The target is a DUF3761 domain-containing protein from Chromatiaceae: MRRFTLVFQLLAAWSILLLADPVWSDPKPHPMIKYGRCPSSYRVSGDYCVPSSRSAFAVEKRGRCPSGYFVSGDYCVAGSRARMAIPKVGRCPSGWTVSGDYCLERR

The starting design is a 94-residue minibinder: GVSEEQLEELLEEIYEAFEAAVEKLKAEGRSSSVDLQLRFLEIMESKIDEYLEEYPDLFEDEDDFFDFAYDVSEVLTPRAYEEYFAEAEAAEAQ

The predicted pose of the binder on its target:
């Protein structure tokens, strides 16, 4: 009978879904030194901008924001398509792409 | 690419949607500066993403789209700050 075949196909589909979840997660927001106005949803705490549970990842704005980021205060906030960005100090790490004054994680 | 007229239409559409959302947030008692800023980012990104979905051929590649998205944010964010976020922050400080 075909009942075992259907169960096998459903289990295989679930296995594919588990295997298709990439390790890539959105960059985690973290406290930053306050340089001017904090990014959207961050709170001023002394000399820091502290993220809330709803905050997007952000970096200090150094001229134009890196690819995939929006202007927010004196910072750049990650859009939903953004890669992890870090300030560029010399050469970018292997496997990262230059974007102005930033290094972006490879897609 | 995106024409100046198309850009202006999108900017106006985003800002009108944001202003309507501000009135809704005020009615719900959720109009802190943080609430306004989060809603603004959400609306702006959503509208920009919809624009890409509707007109994918206007953009040569992902970088061209991101340049466009950045330009939208650079125009609208200072305006939203001056008209809404700064006022909300001042009210909260009192």
């Amino acid at each position: 009978m075909r009942r075992f075949t259907l169960v096998f196909q459903l289990l295989a589909a679930w296995s594919i879904l588990l295997l298709a979840d990439p390790v890539w997660s959105d960059p985690k927001p973290h406290p930053m030194i306050k340089y001017g106005r904090c990014p959207s949803s961050y709170r001023v705490s002394g000399d820091y901008c502290v993220p809330s549970s709803r905050s997007a990842f952000a970096v200090e704005k150094r001229g134009r924001c890196p690819s995939g980021y929006f202007v927010s205060g004196d910072y750049c906030v990650a859009g939903s398509r953004a890669r992890m960005a870090i300030p560029k100090v010399g050469r970018c790490p292997s496997g990262w792409t230059v974007s102005g004054d930033y290094c972006l994680e490879r897609r | 690419g995106v024409s100046e007229e198309q850009l202006e239409e999108l900017l106006e559409e985003i800002y009108e949607a944001f202003e309507a959302a501000v009135e809704k947030l005020k009615a719900e008692g959720r109009s802190s500066s943080v609430d306004l800023q989060l809603r603004f980012l959400e609306i702006m990104e959503s509208k920009i993403d919809e624009y890409l979905e509707e007109y994918p051929d206007l953009f040569e590649d992902e970088d061209d789209f991101f340049d466009f998205a950045y330009d939208v944010s650079e125009v609208l964010t200072p305006r939203a700050y001056e008209e809404y976020f700064a006022e909300a922050e001042a009210a909260e400080a009192q």

The site spans target strands and loops. A strand carrying Phe70 and Val71 runs through it, bordered by serines and by arginines at 37, 54, 64, 81 and 107. The binder meets this surface with its second and third helices. None of these binders has been made or tested; all structures and binding effects are computed. Each trial mutates the working design, the best one so far.

Trial 1 is Pro78Lys, in the third helix, and its predicted effect on binding is unfavorable. The proline makes no steady contact with the target, and the lysine variant cannot be placed reliably. No lost contact explains this, though proline may matter to the shape of the helix.

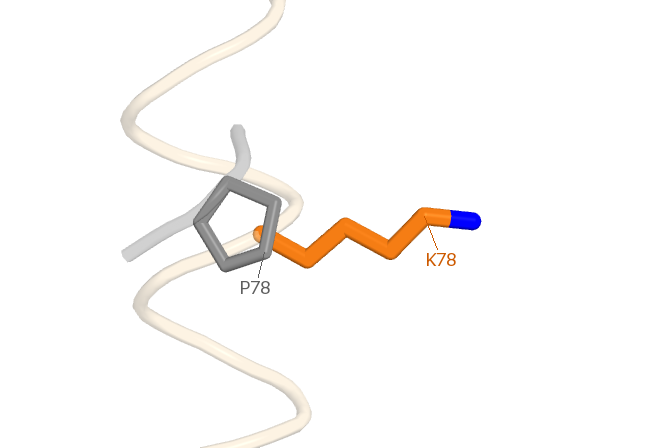
Pro78Lys, with no target residue near enough to draw; close-ups show the old side chain in gray, the new one in orange and target residues in blue. Each close-up shows one of several predicted models, with close polar atoms joined by dashes; the text goes by what most predictions agree on, which may be fewer bonds.

With Ala69Trp, trial 2 is expected to fall far short of the working design. This third-helix alanine only grazes the target's Phe70, and with tryptophan there is no dependable model of the complex. The large indole ring probably needs more room than the position offers.

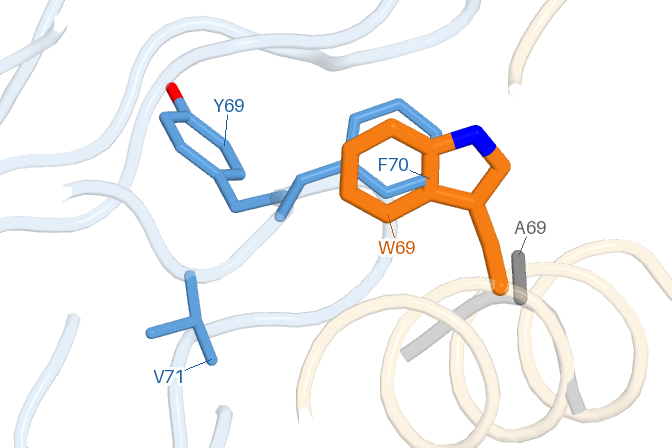
Ala69Trp overlaid on the earlier pose, with target Tyr69, Phe70 and Val71.

Trial 3, Tyr70His, seems to matter little for predicted binding. The third-helix tyrosine lies against target Arg64, Cys65 and Val71. Histidine keeps those contacts and adds a hydrogen bond to the Cys65 backbone, while binder Ser73 gains packing against target Val71. A smaller polar ring appears to be an adequate substitute, but the working design keeps tyrosine.

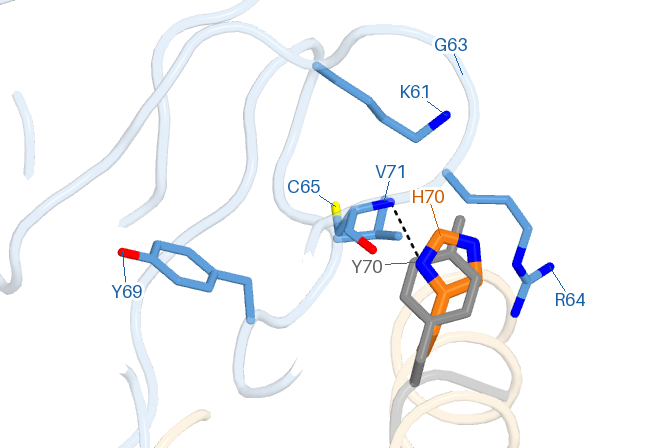
Tyr70His with target Arg64, Cys65 and Val71.

The Phe66Glu variant of trial 4 is predicted to bind less tightly. From the third helix, phenylalanine covers target Ser67, Gly68 and Arg81; glutamate leaves the binding mode uncertain. An acid might seem a natural partner for arginine, but this patch probably benefits more from a broad nonpolar face.

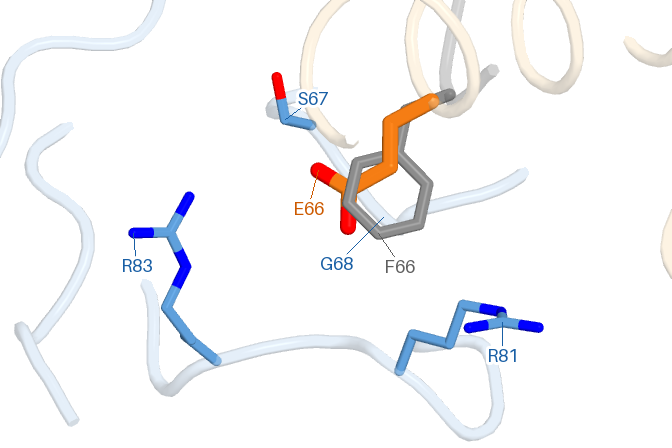
Phe66Glu with target Ser67, Gly68, Arg81 and Arg83.

In trial 5, Asp67Tyr lowers the computed affinity. The binder's aspartate forms a salt bridge and a backbone hydrogen bond with target Arg64. Tyrosine has no charge to sustain the bridge, which may be why the variant finds no convincing placement.

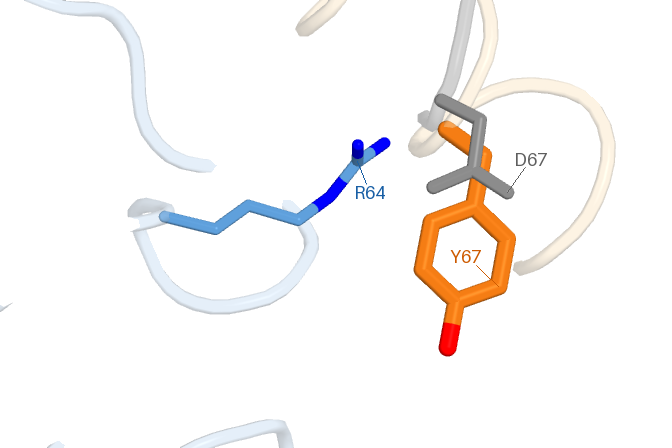
Asp67Tyr with target Arg64.

With Tyr70Asn in trial 6, the modelled interaction weakens. The ring that rested against target Arg64, Cys65 and Val71 is gone, and the complex can no longer be modelled with confidence. Since histidine is tolerated and asparagine is not, hydrogen-bonding ability alone seems insufficient here without a ring's packing surface.

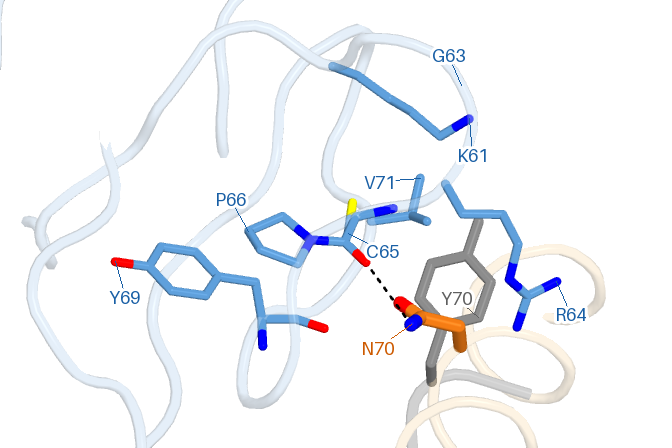
Tyr70Asn with target Arg64, Cys65 and Val71.

Trial 7 is Val34Ile, in the second helix, and its predicted effect is about neutral. Both branched, nonpolar side chains sit against target Ser41, and the extra carbon finds no new partner. Valine stays.

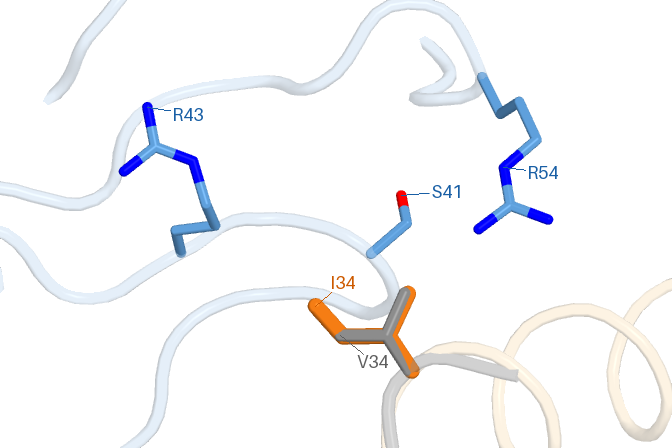
Val34Ile with target Ser41, Arg43 and Arg54.

Given Gln6Glu + Lys24Gln + Ala69Val, trial 8 is expected to bind far more weakly, and its position on the target is unresolved. Binder residues 6 and 24, in the first helix, have no lasting target contacts, whereas Ala69 brushes target Phe70. Crowding by valine would fit the tryptophan result, but the other mutations make the binder more negative and could also contribute.

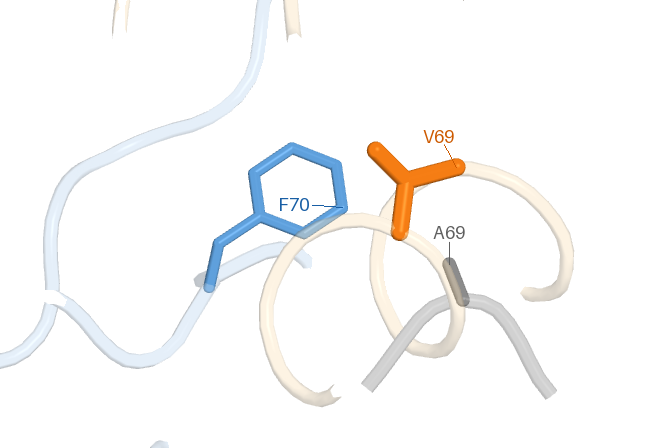
Ala69Val overlaid on the earlier pose, with target Phe70.

Trial 9, Glu74Lys, seems to hurt predicted binding badly. This third-helix glutamate makes only glancing contact with target Val71, and the lysine variant yields no trustworthy complex. So light a contact hardly explains the drop; introducing a positive charge near an arginine-rich surface might.

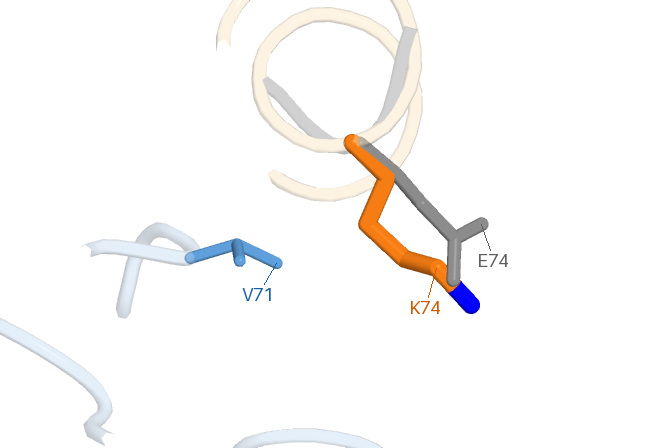
Glu74Lys overlaid on the earlier pose, with target Val71.

In trial 10, the Gln37Arg + Leu38Glu + Glu62Met variant is modelled as binding less tightly, with no clear placement. Before the change, binder Gln37 hydrogen-bonds to target Ser40, Leu38 leans against target Ser41 and Arg54, and Glu62 forms a salt bridge with target Arg107. Methionine cannot keep that bridge and glutamate is a poor substitute for leucine's nonpolar surface, but the effects cannot be separated.

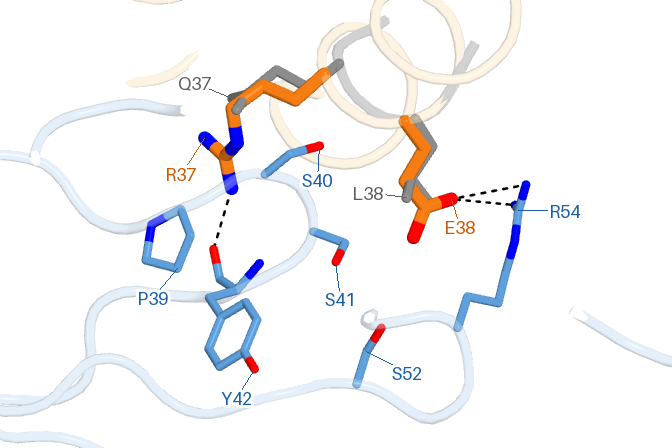
Gln37Arg + Leu38Glu with target Ser40, Ser41 and Arg54.

Trial 11, Gln37Gly in the second helix, greatly increases the predicted affinity. Glutamine's hydrogen bond and packing with target Ser40 give way to faint contact with Ser40 and Ser41. Elsewhere, binder Val34 now reaches target Arg43 and binder Thr77 settles against target Val71, although binder Asp67 loses its backbone hydrogen bond to target Arg64. Removing the side chain may let the helices seat better, so a hydrogen bond can be worth less than the space it takes up. This variant becomes the working design.

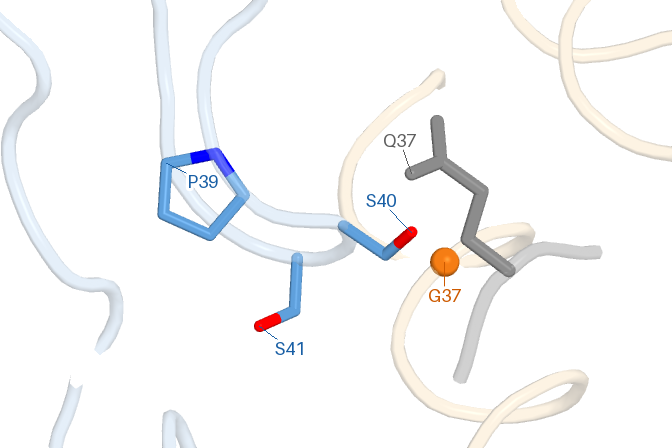
Gln37Gly with target Pro39, Ser40 and Ser41.

With Glu45Pro + Phe65Gln + Phe85Ile in trial 12, the computed interaction is much weaker. Binder Glu45, in the second helix, lies along target Phe70, Gly79 and Ser80 and hydrogen-bonds to the serine's side chain and backbone. Proline keeps only the Phe70 contact. Binder Gln65 turns a light touch on target Arg81 into a hydrogen bond, while position 85 still skims target Ser40.

The binder also shifts, losing the contact of its Leu41 with target Ser40, the salt bridge from its Asp49 to target Arg81, and the hydrogen bond from its Asp63 to target Ser67. A helix-distorting proline is a plausible cause, though it is not tested alone.

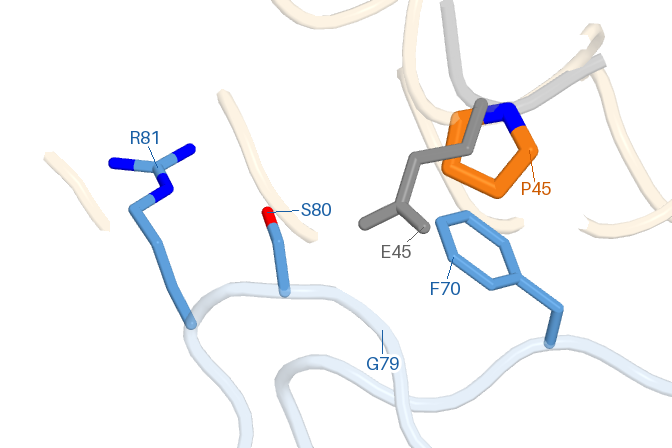
Glu45Pro with target Phe70, Gly79, Ser80 and Arg81.

Trial 13 is Gly37Asp + Glu45Asp + Tyr70Lys, and the predicted effect is strongly unfavorable, leaving no reliable complex. It restores a side chain beside target Ser40 and Ser41, shortens the acid that reaches target Ser80, and swaps the ring next to target Arg64 for a positive charge. Any of these could be costly.

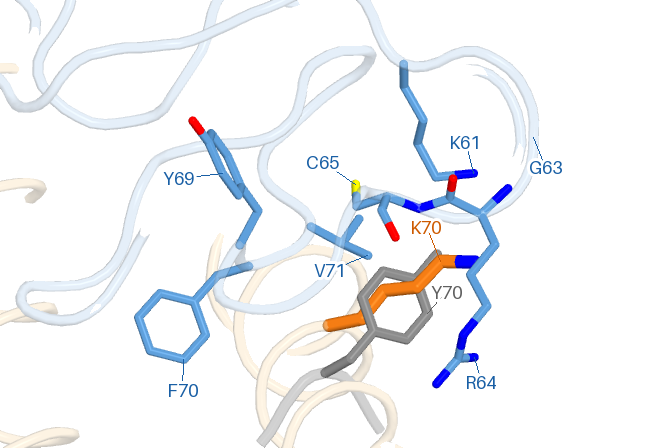
Tyr70Lys overlaid on the earlier pose, with target Arg64, Cys65 and Val71.

Given Glu62Gln + Tyr70Met + Tyr81Gly, trial 14 is expected to trail the working design by a wide margin. The mutations remove the charge paired with target Arg107, the ring over target Arg64, Cys65 and Val71, and the ring against target Arg37. The variant has no well-defined binding mode, and the loss cannot be assigned to one position.

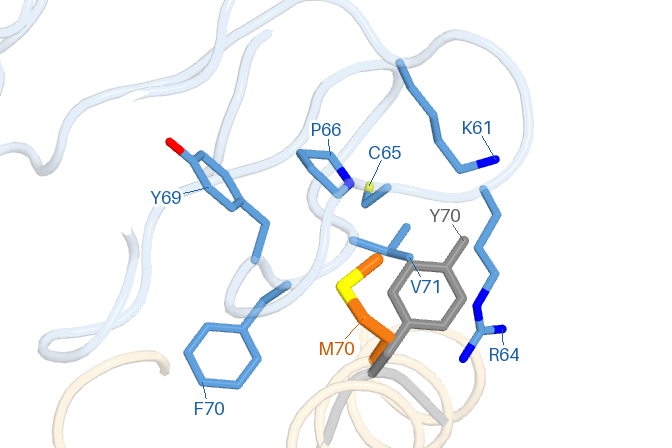
Tyr70Met overlaid on the earlier pose, with target Arg64, Cys65 and Val71.

Trial 15, Phe66Leu + Tyr70Phe + Glu89Met, seems very harmful to predicted binding. Leucine offers less flat surface to target Ser67, Gly68 and Arg81, phenylalanine lacks tyrosine's hydroxyl near target Cys65, and methionine replaces an acid that just reaches target Val44. The first two look conservative, yet the combination cannot be positioned with any certainty.

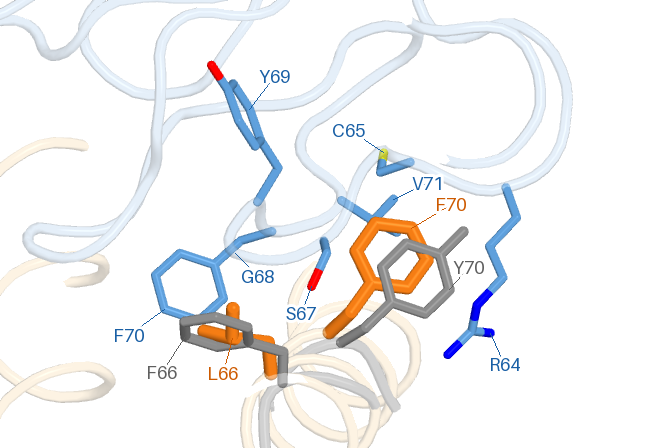
Tyr70Phe + Phe66Leu overlaid on the earlier pose, with target Arg64, Cys65, Ser67, Gly68 and Val71.

The Met44Phe + Phe66Met + Pro78Lys variant of trial 16 is predicted to bind far less tightly, without a credible placement. A rigid ring replaces the flexible methionine against target Phe70, while the ring over target Ser67, Gly68 and Arg81 is lost. Pro78Lys is unfavorable alone in the starting design, so this says little about the other substitutions individually.

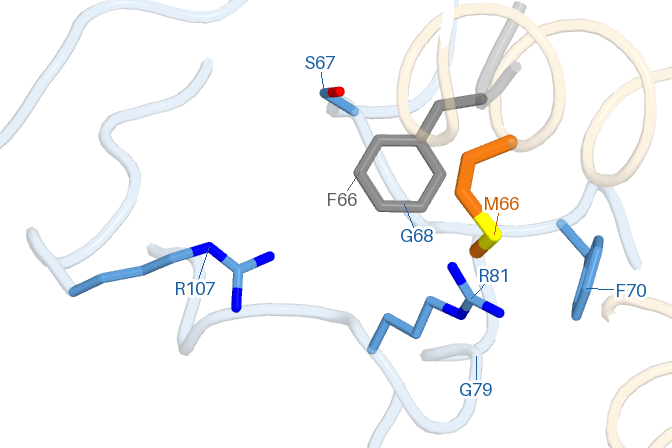
Phe66Met overlaid on the earlier pose, with target Ser67, Gly68 and Arg81.

In trial 17, Asp63Glu + Ala69Ser + Asp71Glu, all in the third helix, raises the computed affinity. Binder Glu63 retains the hydrogen bond to target Ser67, and Ser69 remains small and lightly in touch with target Phe70. Binder Glu71 gives up aspartate's salt bridge to target Arg64, while binder Tyr70 gains a hydrogen bond to the target's Cys65 backbone. Glutamate generally suits helices better than aspartate, which may help, but no single mutation can take the credit. The whole set enters the working design.

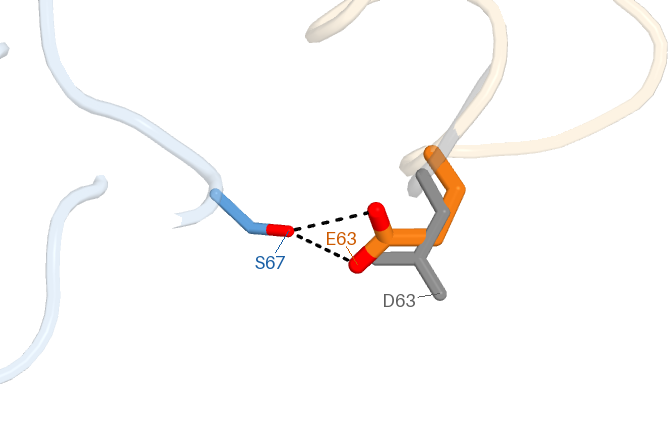
Asp63Glu with target Ser67.

With Pro78Ala in trial 18, the modelled interaction weakens sharply. The proline now brushes target Arg37; alanine has no steady contact, and binder Tyr70 loses its hydrogen bond to the Cys65 backbone. Both lysine and alanine fare worse here, suggesting that proline shapes the third helix in a way that positions other residues.

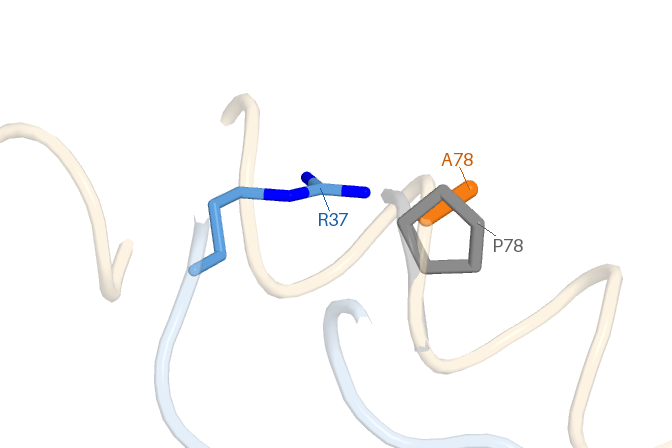
Pro78Ala with target Arg37.

Trial 19 is Glu82Arg, also in the third helix, and its predicted effect is strongly unfavorable. Glutamate sits just within reach of target Arg37, whereas arginine makes no lasting contact. Binder Leu41 also comes away from target Ser40, and binder Glu74 from target Val71. Repulsion between the arginines could be unsettling the wider interface.

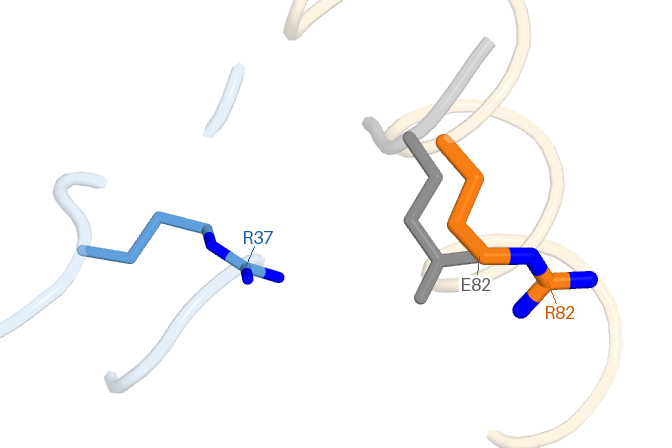
Glu82Arg with target Arg37.

The best design overall comes from trial 17 and carries Gln37Gly + Asp63Glu + Ala69Ser + Asp71Glu. It has a confidently modelled interface and is predicted to bind far better than the start: GVSEEQLEELLEEIYEAFEAAVEKLKAEGRSSSVDLGLRFLEIMESKIDEYLEEYPDLFEDEEDFFDFSYEVSEVLTPRAYEEYFAEAEAAEAQ

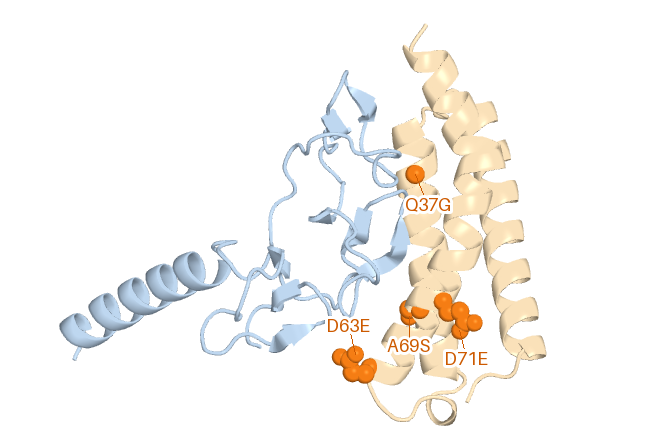
The whole final complex, with the target in pale blue, the binder in pale orange and side chains that differ from the start as orange spheres.

For this target, the predictions favor ring packing backed by acidic side chains. On the binder, that means phenylalanine at 66 over target Ser67, Gly68 and Arg81, and a polar ring at 70, tyrosine or, in the starting design, histidine. Binder Asp49, Glu62 and Asp67 pair with target Arg81, Arg107 and Arg64 respectively, though only Asp67 is probed alone.

The best model also sets binder Met44, Glu45 and Ser73 against target Phe70, with binder Ser73 and Thr77 hydrogen-bonding to the target's Val71 backbone. Binder Glu45 and Glu63 bond to target Ser80 and Ser67. Nonpolar binder residues at 34, 38 and 41 cover the region around target Ser40 and Ser41, and binder Tyr81 rests against target Arg37.

Positions with little direct contact matter too: the predictions favor glycine at binder position 37, a small residue at 69 and proline at 78. They argue against bulk at 69, stripping the rings from 66 or 70, and placing positive charge at 74 or 82, where the binder approaches a surface already rich in arginine.